# Reading a nanobody interface, one edit at a time

The starting design is a 126-residue nanobody that finds no well-defined position on its target, an NADPH-dependent FMN reductase-like domain-containing protein from Actinomycetes. All structures and changes in binding described here are computed, not measured.

Target sequence: MEILGIAGSLRAQSFNRRLLAAARHELPEDARLVVWDGLAAVPPFDEDAEDGPVPPAVAGLREAIGSATALLIATPEYNGSLPGQLKNALDWASRPHGAGVLTGKPVAVVGASPSPNGAALAQGDLLRVLATAGASVVGGPVAVGQAFRRFDEHDRLLDHDLREALGGVLAELVGRVVA

Starting nanobody: EVQLVESGGGLVQPGGSLRLSCAASGRGFRIKDMAWYRQAPGKGRELVAGIDDGGSTSYADSVKGRFTISRDNAKNTLYLQMNSLRPEDTAVYYCAAFVVDSSIDQPGDDDYTAYWGQGTLVTVSS

Structure prediction before any mutation:
């Protein structure tokens, strides 16, 4: 089973990339998480462009989502919501309407931020966006607040309760009952 | 840059107490958060307790009720009061500070820098 991970921050060393790395530690042996790195290259969504050649980054995004069993998105919070670039990528991935790679895709949402709220508002918006785009939302939110102190040197979550919450979301995502 | 100096480690019998201190010095940074970590031989570093600039605290489950973190903002000094010590608390204890450049009013994820002390050894043994 392959889970596709997308971090909403463009930075390689973001807290949300670390949260995806932490998710790897909580996966069962028969599941793996592959992080998609193409978010920065996704051009602005434009309905007029849909009839032309598919931009390479959009094609890459659609192939990554389409071939994965499930999707895990780790989002920061910018201005009380999800990043514009993440939203833009989801707008492309939701097309064609009713038949895009997000339609019926099992998805879960997590988030990390330096603030105590752990990107909670962004996660709420992202869950609504994914549901509207036709994804099958099966997990989240998990709010990792004060993220600068939550990870060890191997990117494992240090707090037992956060690690349990993350493990529960991953179990829902892979279709396993949390024990 | 921020410099951290731990003190207060030593040898103590099970059930005993120790108080660790960590003095932070530096200019041009705000210290957003401070924490104690520990590393036992052959194990990874783990968070013991953290405290932010507003006084909000958190603790690892293994130390709740036995350890108390506190911070003196006037002296930029972090403390860890360790009571009811057990042999499994034996480790090198590290002070960490998570800072942001004073010129940044609204820091993002990448604006934080972690500084670490050299560590102080705590040995709990009869």
């Amino acid at each position: 089973m392959e889970i596709l991970g997308i971090a909403g921050s463009l930075r390689a060393q973001s807290f949300n990339r670390r949260l995806l790395a932490a998710a790897r530690h909580e996966l069962p042996e028969d599941a793996r998480l592959v992080v998609w790195d193409g978010l920065a290259a996704v051009p602005p969504f434009d309905e007029d462009a849909e009839d032309g050649p598919v931009p390479p980054a959009v094609a890459g995004l659609r192939e990554a989502i389409g071939s994965a069993t499930a999707l895990l998105i780790a989002t920061p919070e910018y201005n009380g919501s999800l990043p514009g670039q993440l939203k833009n990528a989801l707008d492309w991935a939701s097309r064609p309407h009713g038949a895009g790679v997000l339609t019926g895709k099992p998805v879960a949402v997590v988030g990390a931020s330096p603030s105590p709220n752990g990107a909670a508002l962004a996660q709420g918006d992202l869950l609504r966006v994914l549901a509207t785009a036709g994804a099958s939302v099966v997990g989240g939110p998990v709010a990792v607040g004060q993220a600068f102190r939550r990870f060890d040197e191997h990117d494992r979550l240090l707090d037992h309760d956060l690690r349990e919450a993350l493990g529960g979301v991953l179990a829902e995502l892979v279709g396993r009952v949390v024990a | 840059e921020v410099q951290l100096v731990e003190s207060g480690g030593g040898l103590v019998q099970p059930g005993g107490s120790l108080r660790l201190s960590c003095a932070a010095s530096g200019r041009g940074f705000r210290i957003k958060d401070m924490a104690w970590y520990r590393q036992a031989p052959g194990k990874g570093r783990e968070l013991v307790a953290g405290i932010d600039d507003g006084g909000s605290t958190s603790y690892a489950d293994s130390v709740k009720g036995r350890f108390t973190i506190s911070r003196d903002n006037a002296k930029n000094t972090l403390y860890l009061q360790m009571n009811s010590l057990r042999p499994e608390d034996t480790a090198v204890y590290y002070c960490a500070a998570f800072v942001v450049d004073s010129s940044i009013d609204q820091p993002g994820d990448d604006d934080y820098t972690a500084y670490w002390g050299q560590g102080t050894l705590v040995t709990v043994s009869s």

Residues are numbered sequentially along each chain, without an antibody numbering scheme. Every edit is in the nanobody, and each mutant is compared with the reference, the best design so far.

## 1. Ser58Arg

Q: Ser58 lies in CDR2, the second binding loop, and has no reliably placed partner. What does a long, positive arginine do there?

A: It is predicted to diminish binding. The nanobody's position stays uncertain, so no contact explains the loss.

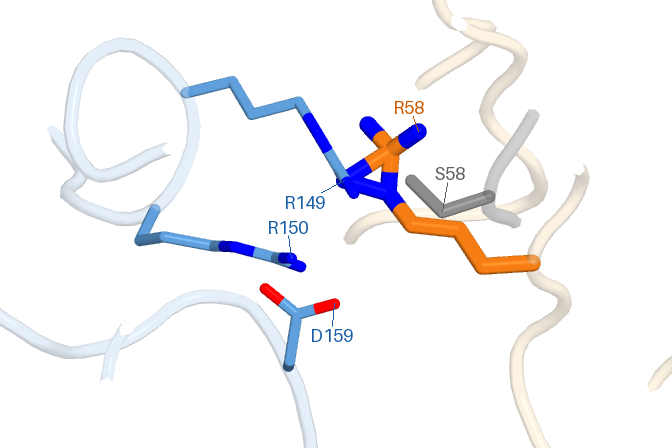
Ser58Arg, with the old side chain in gray, the new one in orange, and target Arg149, Arg150 and Asp159 in blue. Dashes in these pictures mark polar contacts in a single prediction; the discussion ignores those that don't recur across predictions.

## 2. Asp52Ser

Q: Asp52, also in CDR2, has no assignable contacts either. What if serine removes its negative charge?

A: The edit is predicted to be harmful. Neither version docks convincingly, which leaves the cause open.

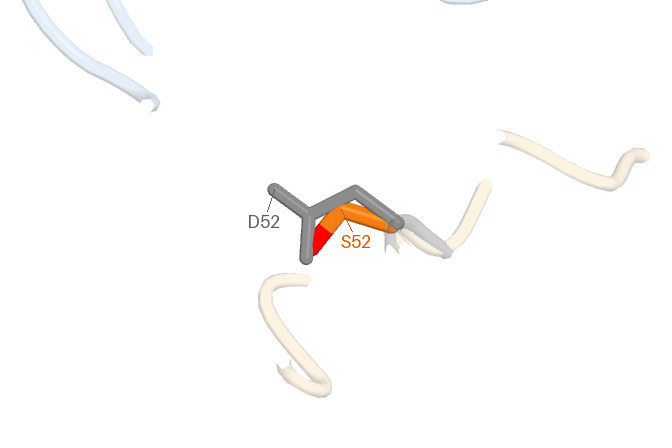
Asp52Ser, with the old binder overlaid on the new pose and no target residue near enough to draw.

## 3. Ser58Gly

Q: How does the design fare when Ser58, its partners still unknown, loses its side chain?

A: Predicted binding diminishes. Glycine may loosen CDR2, but there is no dependable interface to check that against.

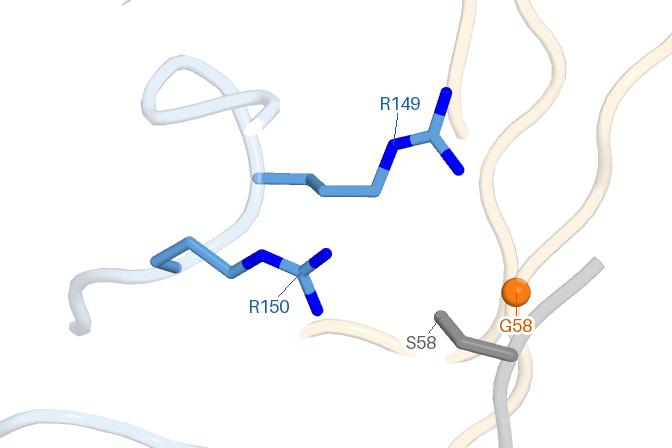
Ser58Gly beside target Arg149 and Arg150.

## 4. Gly50Arg

Q: Gly50 in CDR2 has no established contacts. What comes of adding arginine's bulk and charge?

A: This is predicted to be harmful, and the start remains the reference. The placement is too uncertain to show why.

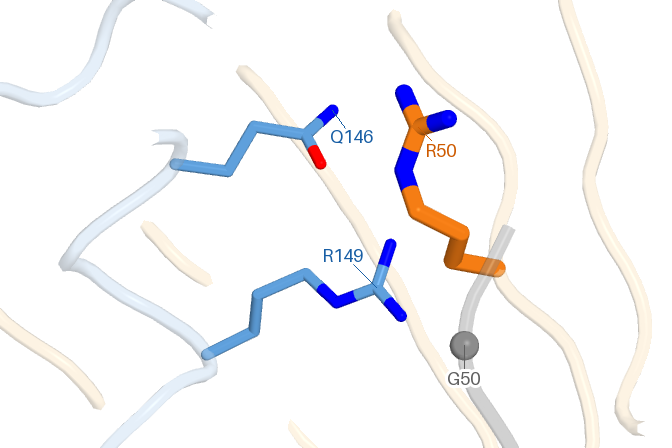
Gly50Arg near target Gln146 and Arg149.

## 5. Tyr112Trp

Q: Tyr112 sits in the long CDR3 loop without a definite partner. What does a larger aromatic side chain change?

A: It is predicted to boost binding greatly, and this mutant becomes the reference. The nanobody now takes a defined position, with Trp112 resting against target Pro114 and Phe148. The broad indole probably covers these nonpolar rings better than tyrosine can.

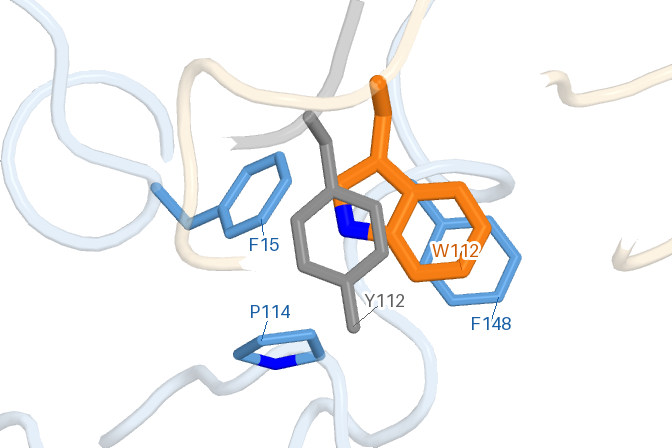
Tyr112Trp with target Phe15, Pro114 and Phe148.

## 6. Phe98Tyr

Q: With Trp112 in place, Phe98 in CDR3 lies against target Phe148 and Arg149. What if its ring gains a hydroxyl?

A: The edit is predicted to diminish binding. Tyr98 keeps only the Phe148 contact, and the nanobody shifts. Its Tyr37 moves a hydrogen bond from the backbone of target Arg149 to that of Phe148, and its Tyr37 and Arg45 both leave target Leu158.

The nanobody's Gly50 backbone gains a hydrogen bond to Arg149, but its Glu46 nears the similarly negative target Glu153. The hydroxyl seems hard to accommodate without disturbing the wider interface.

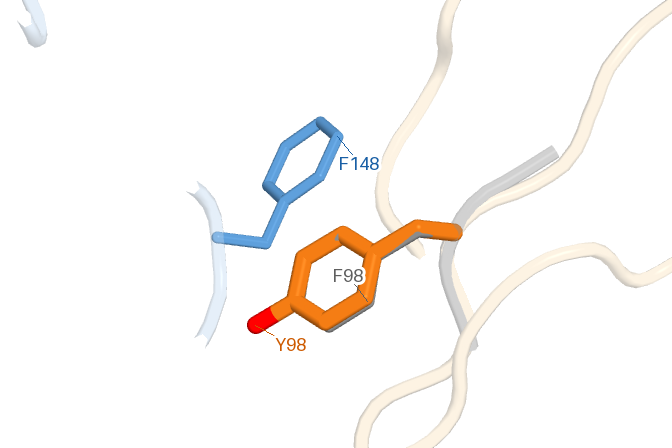
Phe98Tyr beside target Phe148, with the old binder overlaid on the new pose.

## 7. Gly50Gln

Q: Gly50 only grazes target Arg149. What happens when glutamine extends from this position?

A: Predicted binding falls sharply, and the docking becomes unreliable. As arginine is also unfavorable here, there may be little room for a long side chain.

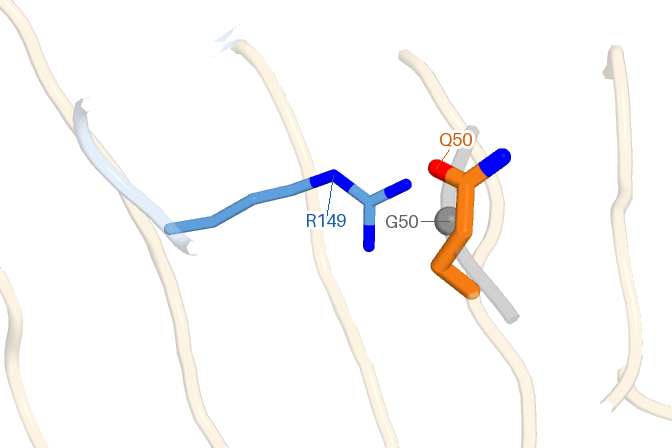
Gly50Gln beside target Arg149.

## 8. Gly108Tyr

Q: Gly108 in CDR3 makes glancing contact with target Arg11. How does tyrosine fare in its place?

A: It is predicted to be very harmful, leaving no clear binding position. The ring may crowd the target, or the loop may need a bend that glycine allows.

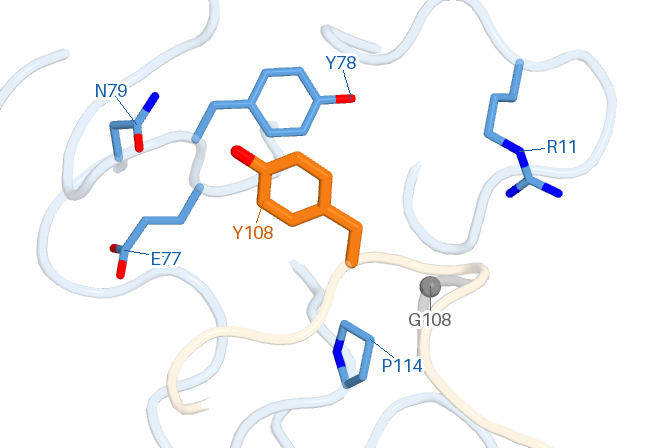
Gly108Tyr among target Arg11, Glu77, Tyr78, Asn79 and Pro114.

## 9. Asp33Glu

Q: Asp33 in CDR1 touches target Phe148 and forms a salt bridge, a pairing of opposite charges, with Arg149. What if the acid grows by one carbon?

A: This is predicted to diminish binding. Glu33 keeps the bridge but leans on Arg149 instead of Phe148, and the nanobody moves. Its Tyr37 again switches its hydrogen bond to the Phe148 backbone, its Tyr37 and Arg45 lose target Leu158, and its Glu46 presses against target Glu153. Keeping the bridge with a longer arm apparently costs fit elsewhere.

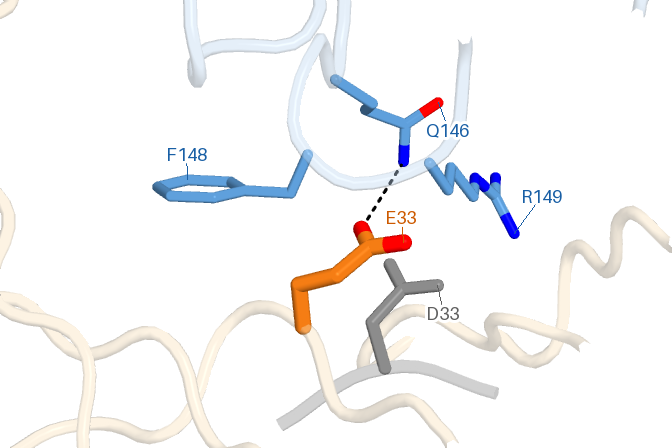
Asp33Glu with target Gln146, Phe148 and Arg149.

## 10. Asp33Gln

Q: What if Asp33, the partner of target Arg149, becomes a neutral amide?

A: The edit is predicted to diminish binding severely, and the interface loses definition. Glutamine is about the size of glutamate, so its larger penalty points to the missing charge.

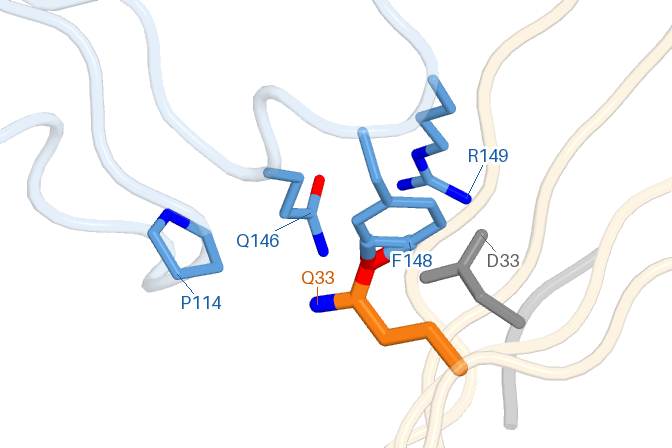
Asp33Gln with target Pro114, Gln146, Phe148 and Arg149.

## 11. Asp33Thr

Q: Threonine is short and polar. How does it compare with Asp33 next to target Phe148 and Arg149?

A: It is predicted to be very harmful, with no trustworthy docking. A compact hydroxyl-bearing side chain seems unable to stand in for the salt bridge.

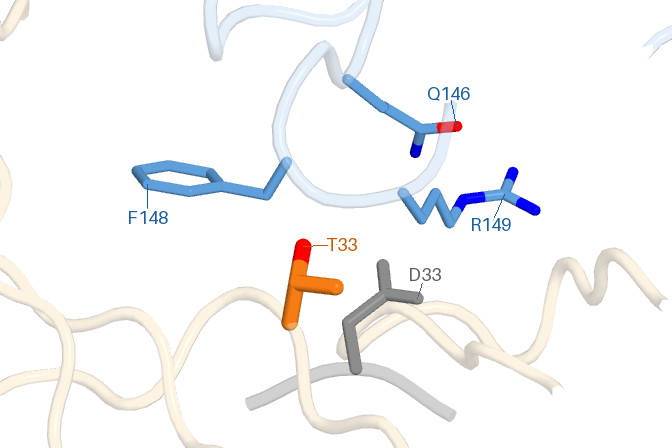
Asp33Thr near target Gln146, Phe148 and Arg149.

## 12. Asp33Phe

Q: Asp33 meets an aromatic residue, target Phe148, as well as Arg149. What does a ring of its own do?

A: Predicted binding drops steeply, and the nanobody's placement is unresolved. Any stacking presumably fails to repay the lost charge and added bulk.

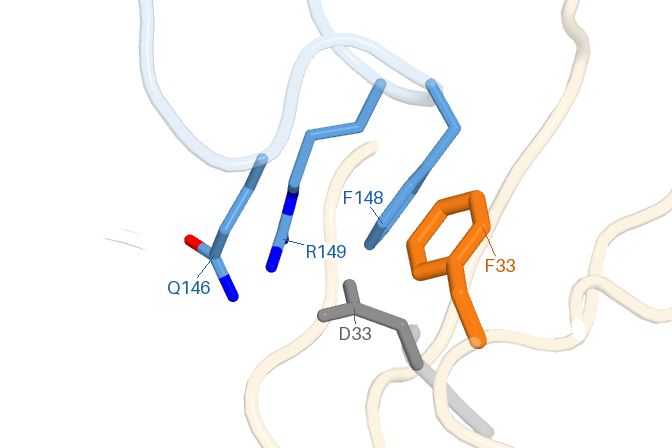
Asp33Phe beside target Gln146, Phe148 and Arg149.

## 13. Phe98Asp

Q: Phe98 contacts target Phe148 and the positive Arg149. What follows from exchanging its ring for an acid?

A: The exchange is predicted to be very harmful, and no settled interface emerges. Despite the nearby arginine, this spot appears to need nonpolar surface.

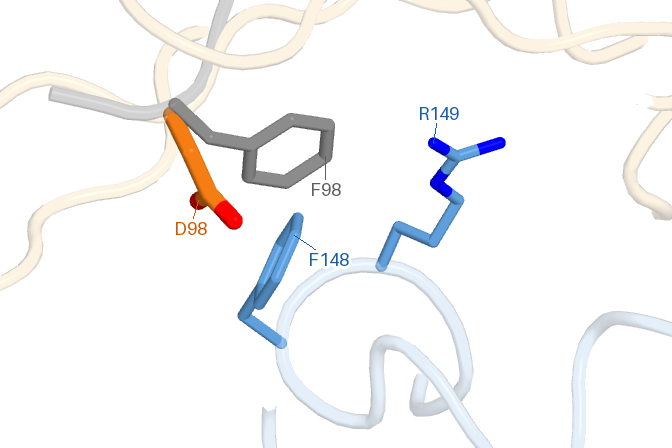
Phe98Asp overlaid on the earlier design's pose, with target Phe148 and Arg149.

## 14. Asp110Val

Q: Asp110 in CDR3 forms a salt bridge with target Arg11. How does nonpolar valine behave there?

A: It is predicted to diminish binding greatly, and the docking turns uncertain. Losing the charge pair is the likely cause, though valine's branching could also distort the loop.

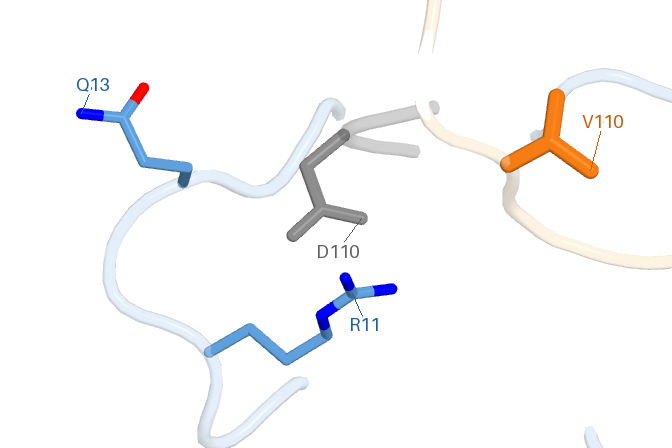
Asp110Val overlaid on the earlier design's pose, with target Arg11 and Gln13.

## 15. Phe98Gly

Q: What if the Phe98 side chain, which rests on target Phe148 and Arg149, is removed altogether?

A: A large loss of binding is predicted, with no dependable placement. Glycine adds no charge, suggesting that the ring's packing matters in itself.

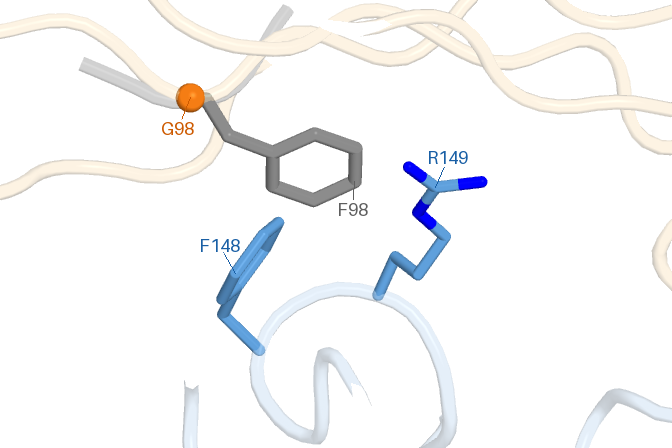
Phe98Gly overlaid on the earlier design's pose, with target Phe148 and Arg149.

## 16. Asp33Tyr

Q: Tyrosine offers both a ring and a hydroxyl. What does it do where Asp33 meets target Phe148 and Arg149?

A: It is predicted to be very harmful, and the complex is poorly defined. Like the other neutral replacements, it probably suffers from having no charge to pair with Arg149.

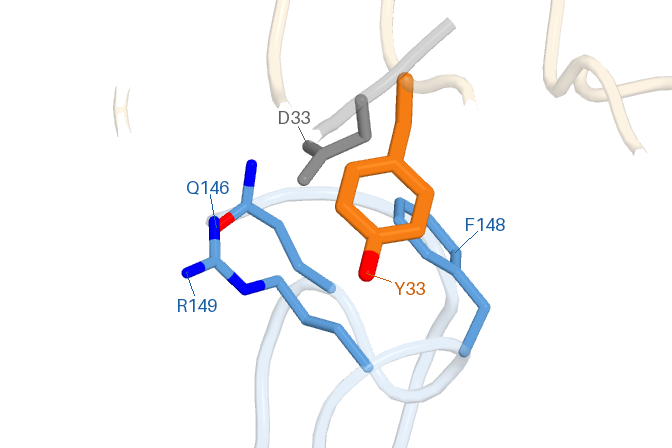
Asp33Tyr with target Gln146, Phe148 and Arg149.

## 17. Trp112Val

Q: Trp112 covers target Pro114 and Phe148. What happens with a smaller hydrophobic residue?

A: Valine is predicted to diminish binding sharply, and the nanobody loses its defined position. Taken with the tyrosine comparison, this suggests that the patch needs tryptophan's breadth.

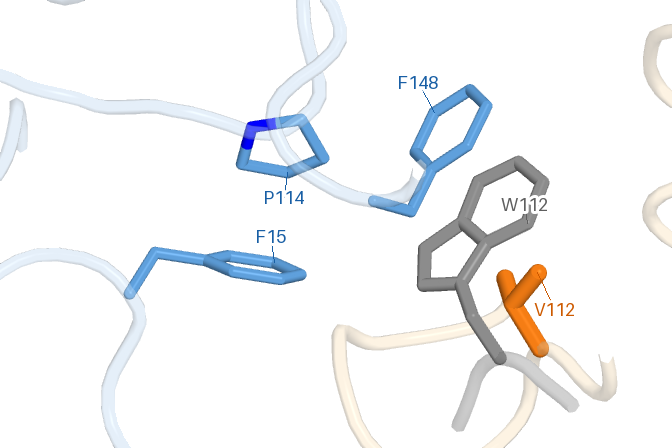
Trp112Val with target Phe15, Pro114 and Phe148.

## 18. Ser58Glu

Q: In the reference, Ser58 hydrogen-bonds to target Arg149. What does a longer, negative side chain do?

A: It is predicted to be helpful, and this mutant becomes the reference. Glu58 forms salt bridges with target Arg149 and Arg150. These seem to outweigh its closeness to the negative target Asp159 and the packing that nanobody Leu47 loses against target Arg150 and Leu158. The pairing may also explain why arginine and glycine are unfavorable here, although both are assessed without Trp112.

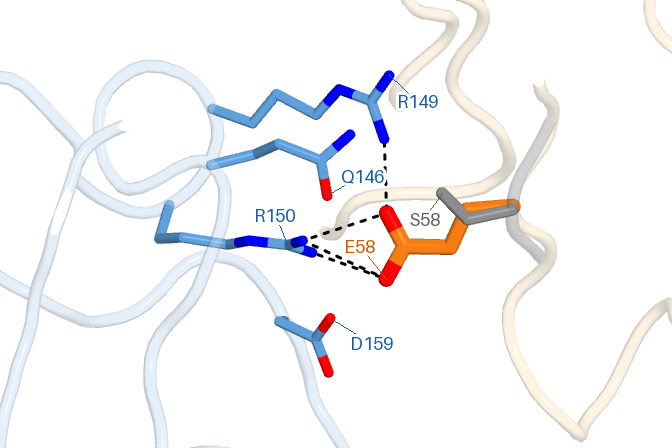
Ser58Glu with target Gln146, Arg149, Arg150 and Asp159.

## The resulting design

The best design carries Tyr112Trp + Ser58Glu. It is predicted to bind far better than the start, with moderate confidence in the modelled interface.

Final nanobody: EVQLVESGGGLVQPGGSLRLSCAASGRGFRIKDMAWYRQAPGKGRELVAGIDDGGSTEYADSVKGRFTISRDNAKNTLYLQMNSLRPEDTAVYYCAAFVVDSSIDQPGDDDWTAYWGQGTLVTVSS

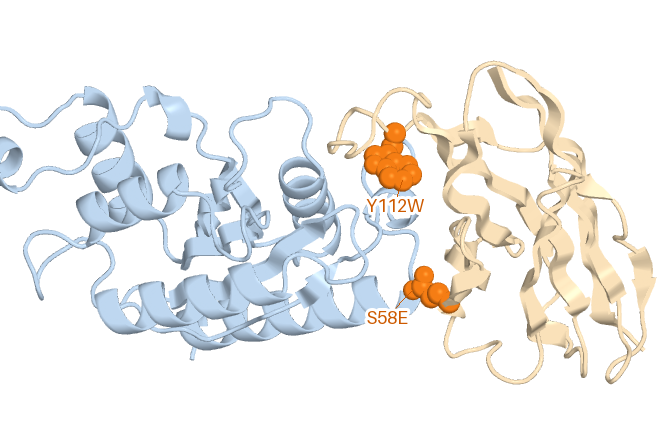
The whole final complex, with the target pale blue, the binder pale orange, and the side chains changed by Tyr112Trp + Ser58Glu as orange spheres.

## What this target wants

The predictions favor acidic side chains facing the target's arginines: Asp33 at Arg149, Glu58 at Arg149 and Arg150, and Asp110 at Arg11. They also favor aromatic packing around target Phe148, supplied by the nanobody's Phe98 and by its Trp112, which also reaches target Phe15 and Pro114.

Other modelled contacts support this core, though no edit tests them directly. Framework residues Tyr37, Arg45 and Leu47 engage target Leu158, Tyr37 hydrogen-bonds to the target's Arg149 backbone, and Arg45 pairs with target Glu153. In CDR3, Asp109 lies against target Ser14 and Phe15.

On the nanobody, the predictions argue against neutralizing Asp33 or Asp110, shrinking Phe98 or Trp112, and putting bulky residues at Gly50 or Gly108. They favor exact fit as well as matching chemistry, since even one extra carbon at position 33 or a hydroxyl at position 98 is predicted to shift the interface and diminish binding.